The starting design is a nanobody that rests all three CDR loops against its target, a gp53-like domain-containing protein.

Target sequence: NLGLGEAAIRNGITALDSDDGWMSVPVSIGGKVRNIIIQWGTWRSGTTADNYKCNITFPIPFPVKCACVTTSTGVSTPDYEFSSAYRSLRQQVSIGSPGRTGADAHFFIESGDVGHSRCFSWLAIGF

Starting nanobody: QVQLVESGGGLVQPGRSLRLSCAASGYTLSYRAIAWYRQAPGKQRELVASIFIGGITDYADSVKGRFTISRDNGKNTVYLQMNSLKPEDTAVYYCNVANRDYWGQGTQVTVSS

Here is the predicted structure of the unmutated complex.
């Protein structure tokens, strides 16, 4: 706590400390208190690899808007290791315009290897 | 593994109500956003209602005011109360845990005379 004023502290940094979670921090911007919210989580496919469209759903809605979402891709294996089967594959997640409650995401695989679970981690910032 | 089982569908006349249930096993729903989707024949699956952590809800415009999503953490179950049903609500209804692409068989809702 950086001494942001007792009103900011008392009006509440709030959080859910969970795998898909969030943190809300009141800040002063232009003389007004506004909550900056950071949210995080993991998206996982089932056993099919042919579903290249997915949705990120935020743990809580942003009150005003989501400023940005970023992702880090992975392959869902027991250890989440980048296996030899995936070293030659390029996997990307593209994010559509995020809304208050989530974002459309497009999971792309350069060369298909169906039957494997897919996953990515995501981080969203907004207010 | 998350396993979700939908129930409570049926054939009803327009204007009537149904309550759908989504029971989970192998997973605790209290720390996840949960949503109901529906899919009519020949159409893409569409989001109907969401319940977020802390109980905030959101609805598609087509069902706002008629449908209510709720959660009972003690029973690890999410509900969709569907009032004033219309023929266009006819679809298979699915529940889904946010950020997981697991889909069961769903429950059929048919609204017709």
């Amino acid at each position: 706590n950086l001494g942001l004023g007792e009103a900011a502290i008392r009006n509440g940094i709030t959080a859910l400390d969970s795998d898909d979670g969030w943190m809300s921090v009141p800040v002063s911007i232009g003389g007004k208190v506004r909550n900056i919210i950071i949210q995080w989580g993991t998206w996982r496919s089932g056993t099919t690899a042919d579903n290249y469209k997915c949705n990120i759903t935020f743990p809580i809605p942003f009150p005003v808007k989501c400023a940005c979402v970023t992702t880090s891709t992975g392959v869902s294996t027991p250890d989440y290791e980048f296996s030899s089967a995936y070293r030659s594959l390029r996997q990307q997640v593209s994010i559509g315009s995020p809304g208050r409650t989530g974002a459309d995401a497009h999971f792309f695989i350069e060369s298909g290897d169906v039957g494997h679970s897919r996953c990515f981690s995501w981080l969203a910032i907004g207010f | 593994q998350v396993q979700l089982v939908e129930s409570g569908g049926g054939l009803v006349q327009p204007g009537r109500s149904l309550r759908l249930s989504c029971a989970a096993s192998g997973y605790t729903l209290s720390y996840r956003a949960i949503a109901w989707y529906r899919q009519a024949p020949g159409k893409q699956r569409e989001l109907v209602a969401s319940i977020f952590i802390g109980g905030i809800t959101d609805y598609a415009d087509s069902v706002k005011g008629r449908f209510t999503i709720s959660r009972d953490n003690g029973k690890n179950t999410v509900y969709l109360q569907m009032n004033s049903l219309k023929p266009e609500d006819t679809a298979v209804y699915y529940c889904n845990v946010a950020n997981r692409d697991y889909w069961g068989q769903g429950t059929q809702v048919t609204v017709s005379s």

CDR1 meets the target's Leu16 and Asp20, CDR2 covers its Pro59 to Pro61 loop, and CDR3 runs along its Thr42 to Gly46 stretch and reaches its Thr57. All complexes here are computer models, so structures and binding outcomes alike are predicted rather than measured.

Numbering is sequential along each chain, not an antibody scheme, and residues belong to the binder unless assigned to the target. Each mutant is compared with the baseline, the best design so far.

What happens with Arg32 to His and Phe52 to Leu? Arg32 forms a salt bridge with target Asp20, while Phe52 lies against target Pro59, Ile60, Pro61 and Thr101.

Prediction: Affinity is much lower, with no reliable bound pose. Losing the charge, the aromatic ring or both could be responsible.

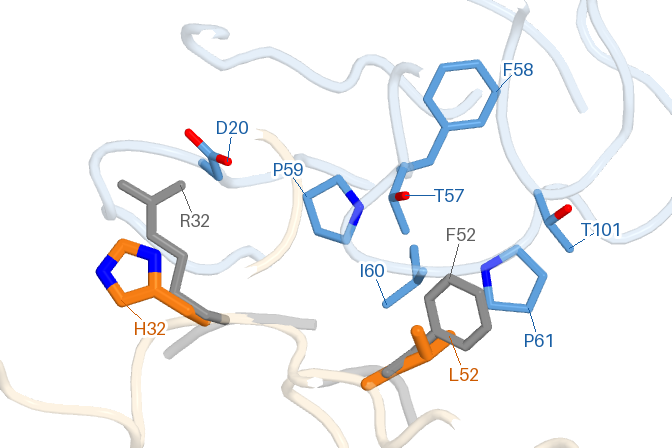
Arg32 to His and Phe52 to Leu, with old side chains gray, new ones orange, and target residues including Asp20 and Pro59 blue. These views use one predicted model apiece and draw its polar contacts as dashes; the text follows the consensus of the predictions, so the two can differ.

How about Gly54 to Leu with Ala98 to Pro? Gly54 has no consistent partner, and Ala98 touches target Thr57.

Prediction: Affinity is higher, and this becomes the baseline. Leu54 reaches target Trp22, Pro98 keeps the alanine's contact, and Arg100 gains a salt bridge to target Asp20 and a hydrogen bond to target Thr42. Added hydrophobic contact and a stiffer CDR3 may both contribute.

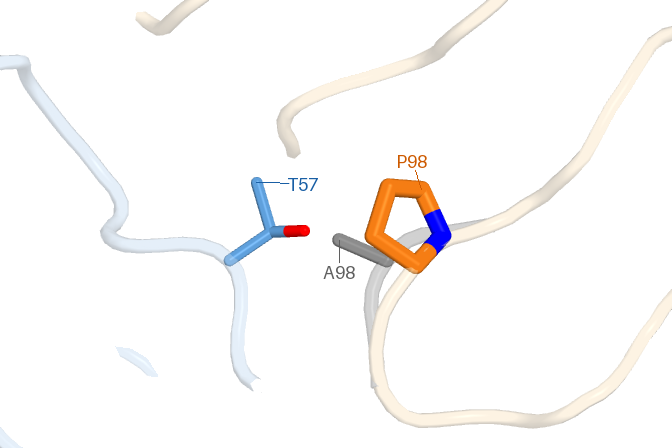
Ala98 to Pro beside target Thr57.

What comes of Tyr31 to Val, Phe52 to Ile, Pro98 to Tyr and Asn99 to Leu? The first three touch the target's Leu16, Pro59 loop and Thr57, respectively. Asn99 hydrogen-bonds to target Asp20, Arg44 and Thr57.

Prediction: The set is strongly deleterious, leaving no convincing complex. Too much changes to single out a cause.

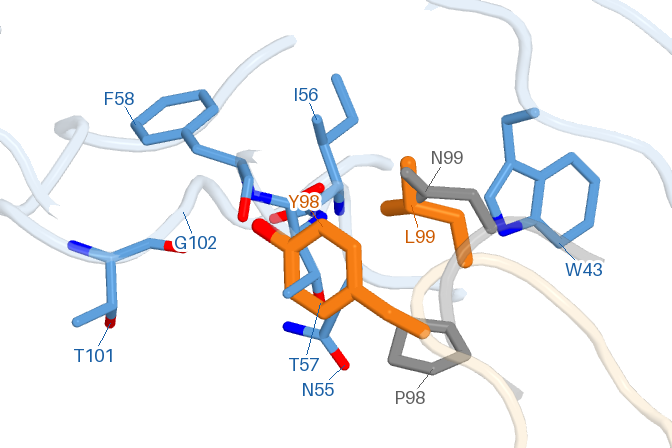
Asn99 to Leu and Pro98 to Tyr, overlaid on the earlier pose near target Trp43 and Thr57.

And Leu54 to Gly with Asn99 to Ile? Leu54 touches target Trp22, and Asn99 sits against target Trp43 and Thr57.

Prediction: Affinity is far lower, and the binder's placement is uncertain. Glycine offers no side chain to bury, and isoleucine's cannot hydrogen-bond, so either could matter.

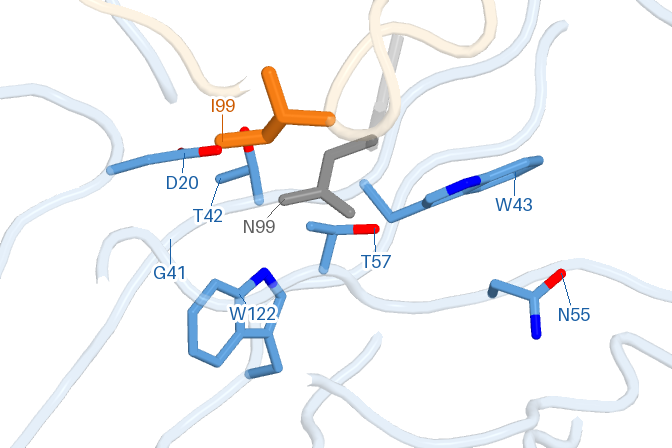
Asn99 to Ile, overlaid on the earlier pose near target Trp43 and Thr57.

What do Arg100 to Tyr and Asp101 to Ala do? Arg100 bonds with target Asp20 and Thr42, while Asp101 touches target Ser45 and hydrogen-bonds to target Tyr52.

Prediction: The pair is strongly deleterious, and no dependable pose emerges. Tyrosine cannot supply arginine's salt bridge, a plausible cost.

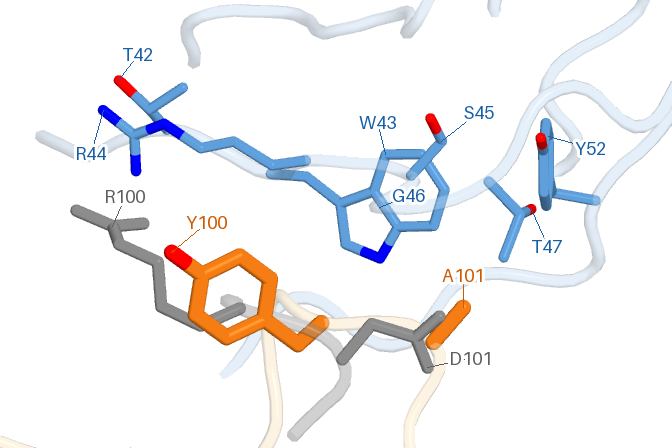
Arg100 to Tyr and Asp101 to Ala near target Thr42, Arg44 and Ser45.

How does Phe52 to Leu fare alongside Pro98 to Asn? The originals contact the target's Pro59 loop and Thr57.

Prediction: Affinity is much lower, without a well-defined complex. A smaller hydrophobic surface and a looser CDR3 are possible reasons.

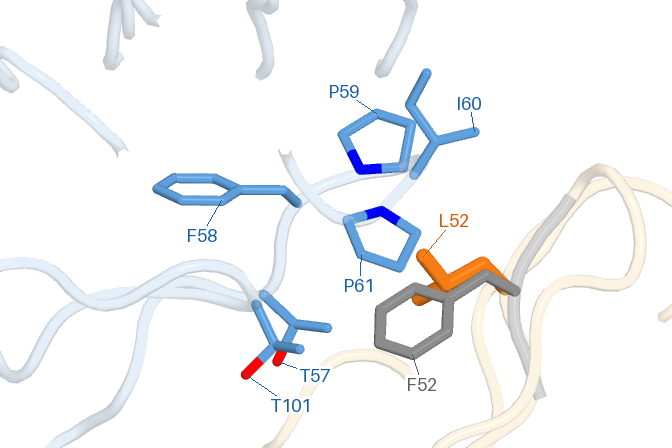
Phe52 to Leu, overlaid on the earlier pose near target Pro59 and Pro61.

What about Ala33 to Tyr and Pro98 to Val? Ala33 grazes target Thr57 and Phe58, and Pro98 rests on the same threonine.

Prediction: This is strongly deleterious, with no trustworthy pose. Tyrosine may crowd the site, while valine gives up proline's backbone restraint.

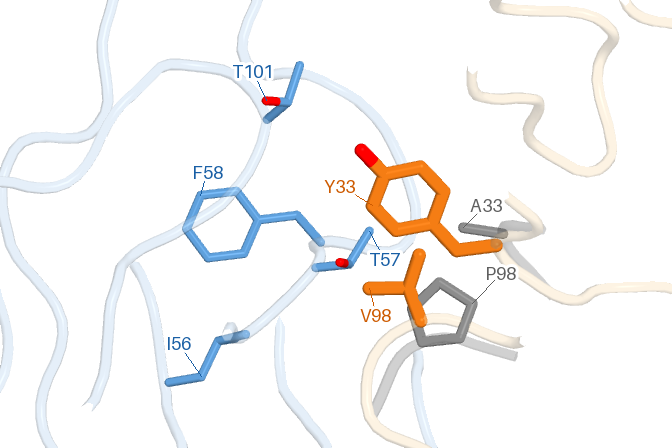
Ala33 to Tyr and Pro98 to Val, overlaid on the earlier pose near target Thr57 and Phe58.

What follows from Ile53 to Thr and Asp101 to Ala? Ile53 touches target Pro59 and shares a backbone hydrogen bond with it. Asp101 meets target Ser45 and Tyr52.

Prediction: The pair is beneficial and is carried forward. Thr53 keeps isoleucine's contacts, touches target Leu16 and adds hydrogen bonds to the target's Trp22 and Pro59 backbone. Ala101 meets target Gly46. Threonine's hydroxyl may suit the polar groups in this greasy patch, though neither substitution is tested alone.

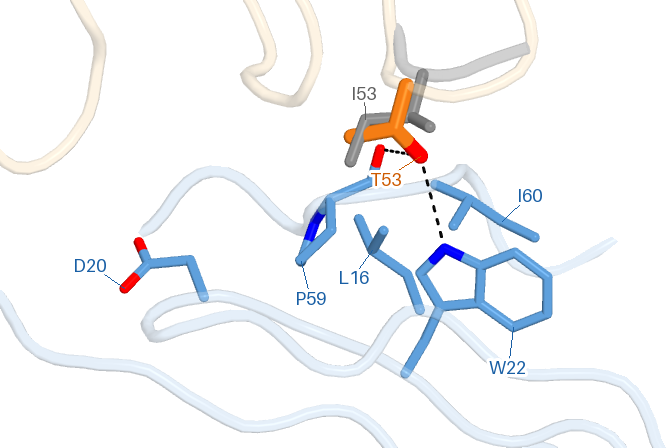
Ile53 to Thr among target Leu16, Trp22 and Pro59.

What is the effect of Tyr31 to His, Arg32 to Tyr, Leu54 to Pro and Asn99 to Asp? Their target partners include Leu16, Asp20, Trp22 and Trp43, respectively.

Prediction: Affinity is far lower, and the pose is unresolved. One possibility is that target Asp20 loses a positive partner and is repelled by the new Asp99.

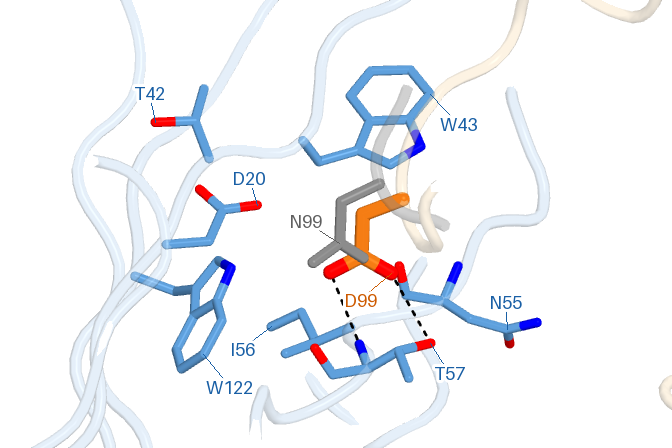
Asn99 to Asp near target Asp20, Trp43 and Thr57.

Where do Ala33 to Pro and Ala101 to Asp lead? Ala33 skims target Thr57 and Phe58, and Ala101 touches target Gly46.

Prediction: The pair is neutral, so the baseline stays. Pro33 contacts target Thr57 and Pro59, and Asp101 contacts target Trp43 and Ser45. Losses elsewhere, including Asn99's hydrogen bond to target Asp20, may offset these gains.

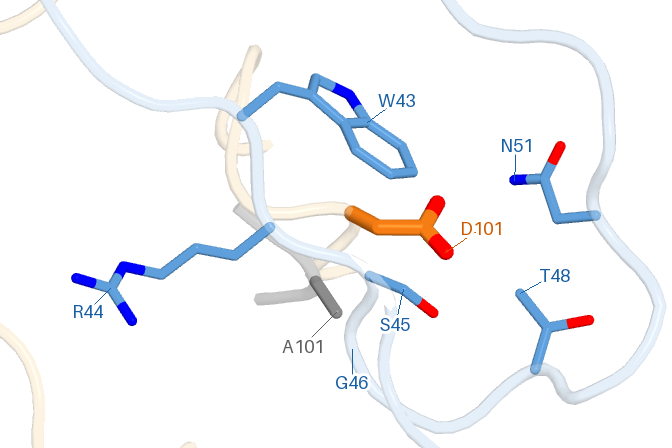
Ala101 to Asp near target Trp43, Ser45 and Gly46.

What if Tyr31 to Asp and Gly55 to Asp join Ala33 to Pro and Ala101 to Asp? Tyr31 leans on target Leu16, Gly55 has no regular partner, and the alanines sit as before.

Prediction: Affinity is higher, and all four enter the baseline. Asp31 still touches target Leu16, Pro33 meets target Thr57 and Pro59, Asp101 meets target Ser45, and Asp55 makes no lasting contact. The previous mutant suggests that Asp31 or Asp55 is involved, but the contacts do not explain how.

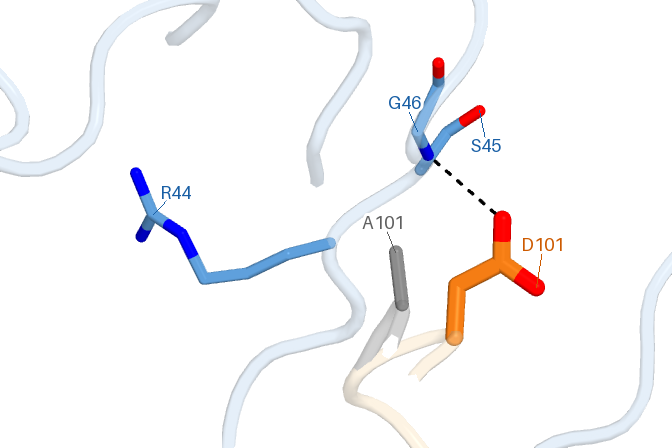
Ala101 to Asp beside target Arg44, Ser45 and Gly46.

How do Asp31 to Asn and Pro98 to Ala compare? The current residues touch target Leu16 and Thr57, respectively.

Prediction: Affinity is lower. Both contacts survive, so the cause may instead be lost charge or a more flexible CDR3.

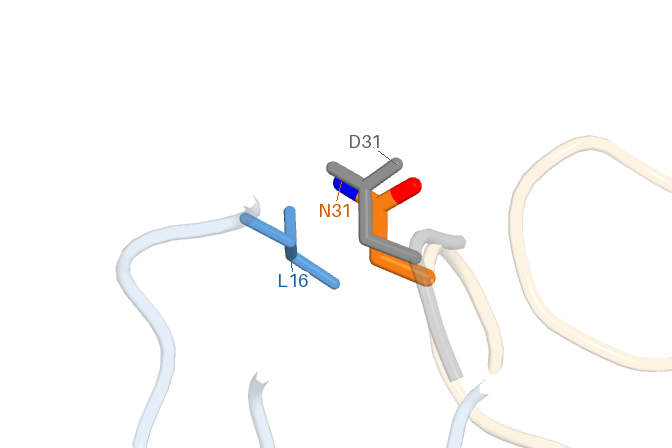
Asp31 to Asn beside target Leu16.

What results from Arg32 to Gln, Phe52 to Leu, Asn99 to Lys and Arg100 to Pro? Both arginines pair with target Asp20, Phe52 covers the target's Pro59 loop, and Asn99 bonds to the backbone of target Arg44 and Thr57.

Prediction: The combination is strongly deleterious, with no credible docking. Neither salt bridge can form, and proline may also distort CDR3 where it follows the target strand.

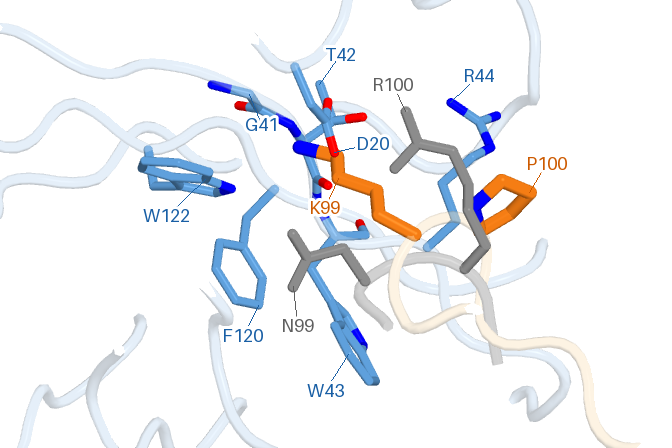
Asn99 to Lys and Arg100 to Pro, overlaid on the earlier pose near target Asp20, Trp43 and Arg44.

What about Thr53 to Leu with Asp101 to Asn? Thr53 hydrogen-bonds to target Trp22 and Pro59, and Asp101 touches target Ser45.

Prediction: Affinity is about unchanged, and the baseline stands. Leu53 keeps the contact and backbone bond with target Pro59, while Asn101 adds a hydrogen bond to the target's Ser45 backbone. Threonine's hydroxyl therefore seems dispensable, or its loss is compensated.

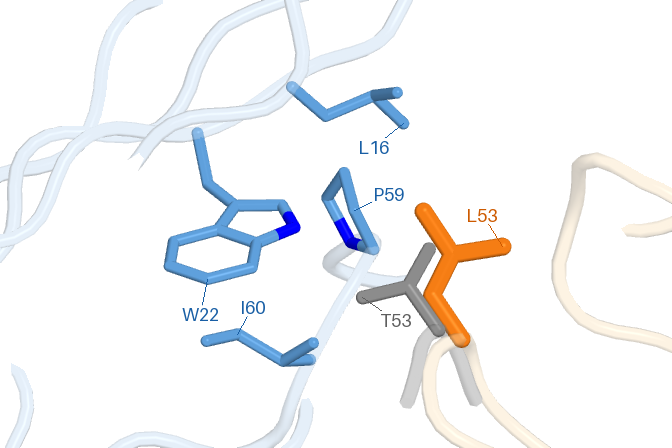
Thr53 to Leu near target Leu16, Trp22 and Pro59.

How do Pro33 to Thr and Phe52 to Ser play out? Both originals touch target Thr57 and Pro59, with Phe52 extending to target Ile60, Pro61 and Thr101.

Prediction: Affinity is much lower. Thr33 gains a hydrogen bond to the target's Pro59 backbone, but Ser52 only brushes that loop. New polar contacts probably cannot repay the lost ring.

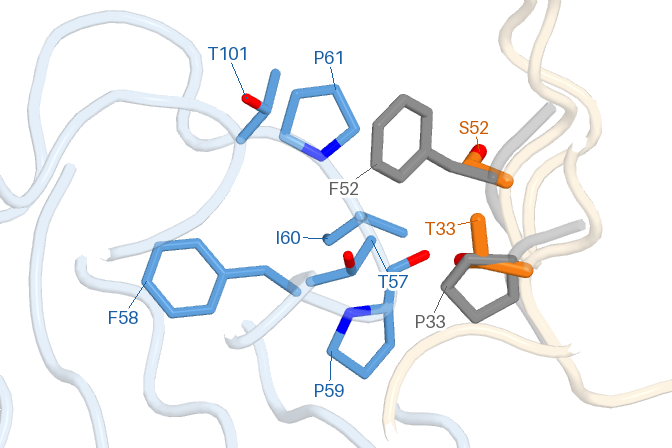
Pro33 to Thr and Phe52 to Ser near target Thr57, Pro59 and Pro61.

And Pro98 to Leu with Asp101 to Gly? These positions rest on target Thr57 and Ser45.

Prediction: The pair is strongly deleterious. Leu98 retains its contact, but Gly101 hardly reaches the target and Pro33 loses target Pro59. Removing a proline while adding a glycine may leave CDR3 too mobile.

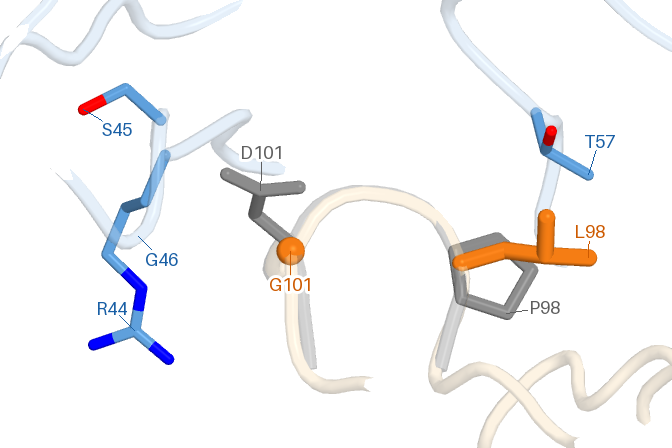
Pro98 to Leu and Asp101 to Gly near target Thr57 and Ser45.

What happens with Ser30 to Lys, Asp31 to Asn, Thr53 to Ser and Asp58 to Glu? Ser30 has no stable contact, Asp31 touches target Leu16, Thr53 bonds to target Trp22 and Pro59, and Asp58 grazes target Thr101.

Prediction: The set is neutral and is not kept. Ser53 still hydrogen-bonds to target Trp22 but makes less nonpolar contact, while Glu58 forms a salt bridge with the target's own Arg100. Asn31 is tolerated here, hinting that Pro98 to Ala drove the earlier decline when those two were paired.

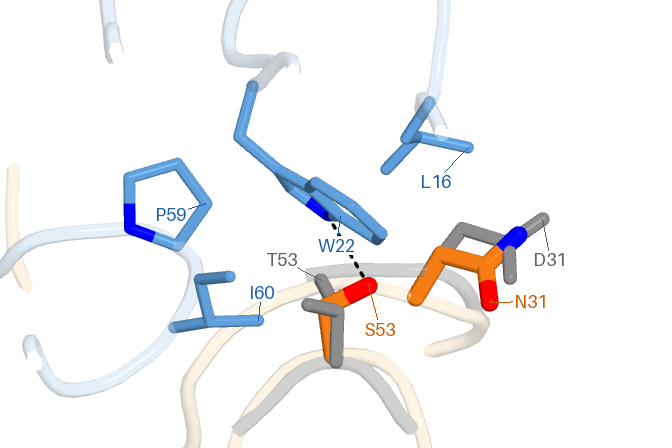
Thr53 to Ser and Asp31 to Asn near target Leu16, Trp22 and Pro59.

What does Phe52 to Leu do together with Asp58 to Pro? Phe52 spans the target's Pro59 loop, and Asp58 lightly meets target Thr101.

Prediction: Affinity is far lower. Leu52 holds only target Pro61, Pro58 has no consistent partner, and Pro33 loses its contacts. Leucine appears unable to cover the surface that the flat ring does, though proline could also disturb the backbone.

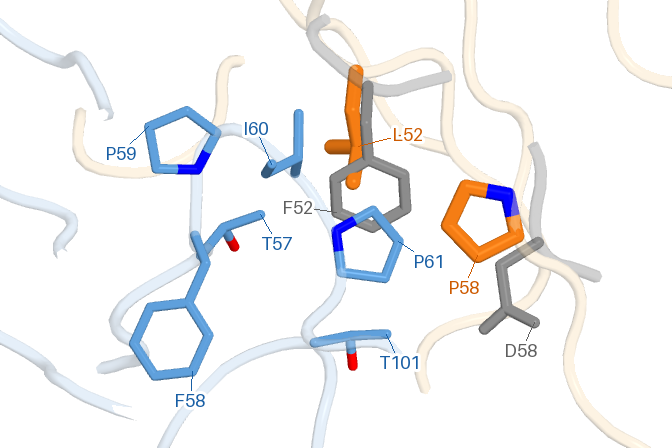
Phe52 to Leu and Asp58 to Pro near target Pro59, Pro61 and Thr101.

How about Asp31 to Pro, Arg32 to Gln, Phe52 to Leu and Asp101 to Asn? These meet the target's Leu16, Asp20, Pro59 loop and Ser45, respectively.

Prediction: The mutant is strongly deleterious. Pro31 and Asn101 keep their partners, Gln32 trades the salt bridge for hydrogen bonds to the target's Ser18 and Asp20 backbone, and Leu52 reaches only target Ile60 and Pro61. Lost charge pairing and thinner hydrophobic coverage are the likely costs.

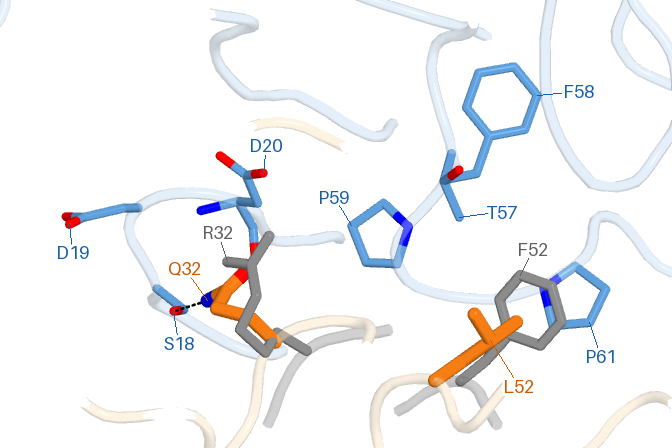
Arg32 to Gln and Phe52 to Leu near target Ser18, Asp20 and Pro61.

The best design overall carries Tyr31 to Asp, Ala33 to Pro, Ile53 to Thr, Gly54 to Leu, Gly55 to Asp and Ala98 to Pro. Its predicted affinity is much higher than the starting design's, with moderate confidence in the modeled interface.

Final nanobody: QVQLVESGGGLVQPGRSLRLSCAASGYTLSDRPIAWYRQAPGKQRELVASIFTLDITDYADSVKGRFTISRDNGKNTVYLQMNSLKPEDTAVYYCNVPNRDYWGQGTQVTVSS

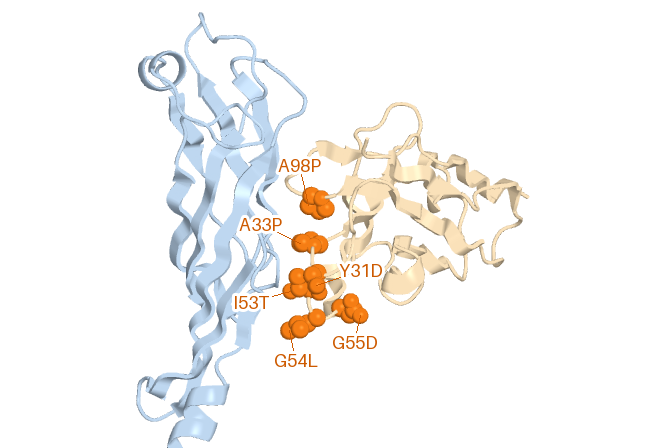
The final complex, with the target pale blue, the binder pale orange and side chains that differ from the start as orange spheres.

Against this target, the predictions favor an aromatic Phe52 over the target's Pro59 loop, a neutral amide at Asn99 beside target Trp43 and Thr57, and positive Arg32 and Arg100 facing target Asp20. Every mutant replacing one of these has much lower predicted affinity, although none changes one alone.

Around that core, the models favor a compact, rigid Pro98, a small residue at 33 and a hydrophobic Leu54 against target Trp22. Position 53 accepts threonine, serine or leucine, each keeping the backbone bond to target Pro59, and positions 31 and 101 allow some variety. The predictions argue against shrinking Phe52, removing the arginines' charge, making position 99 hydrophobic or charged, adding bulk at 33 or 98, and loosening CDR3.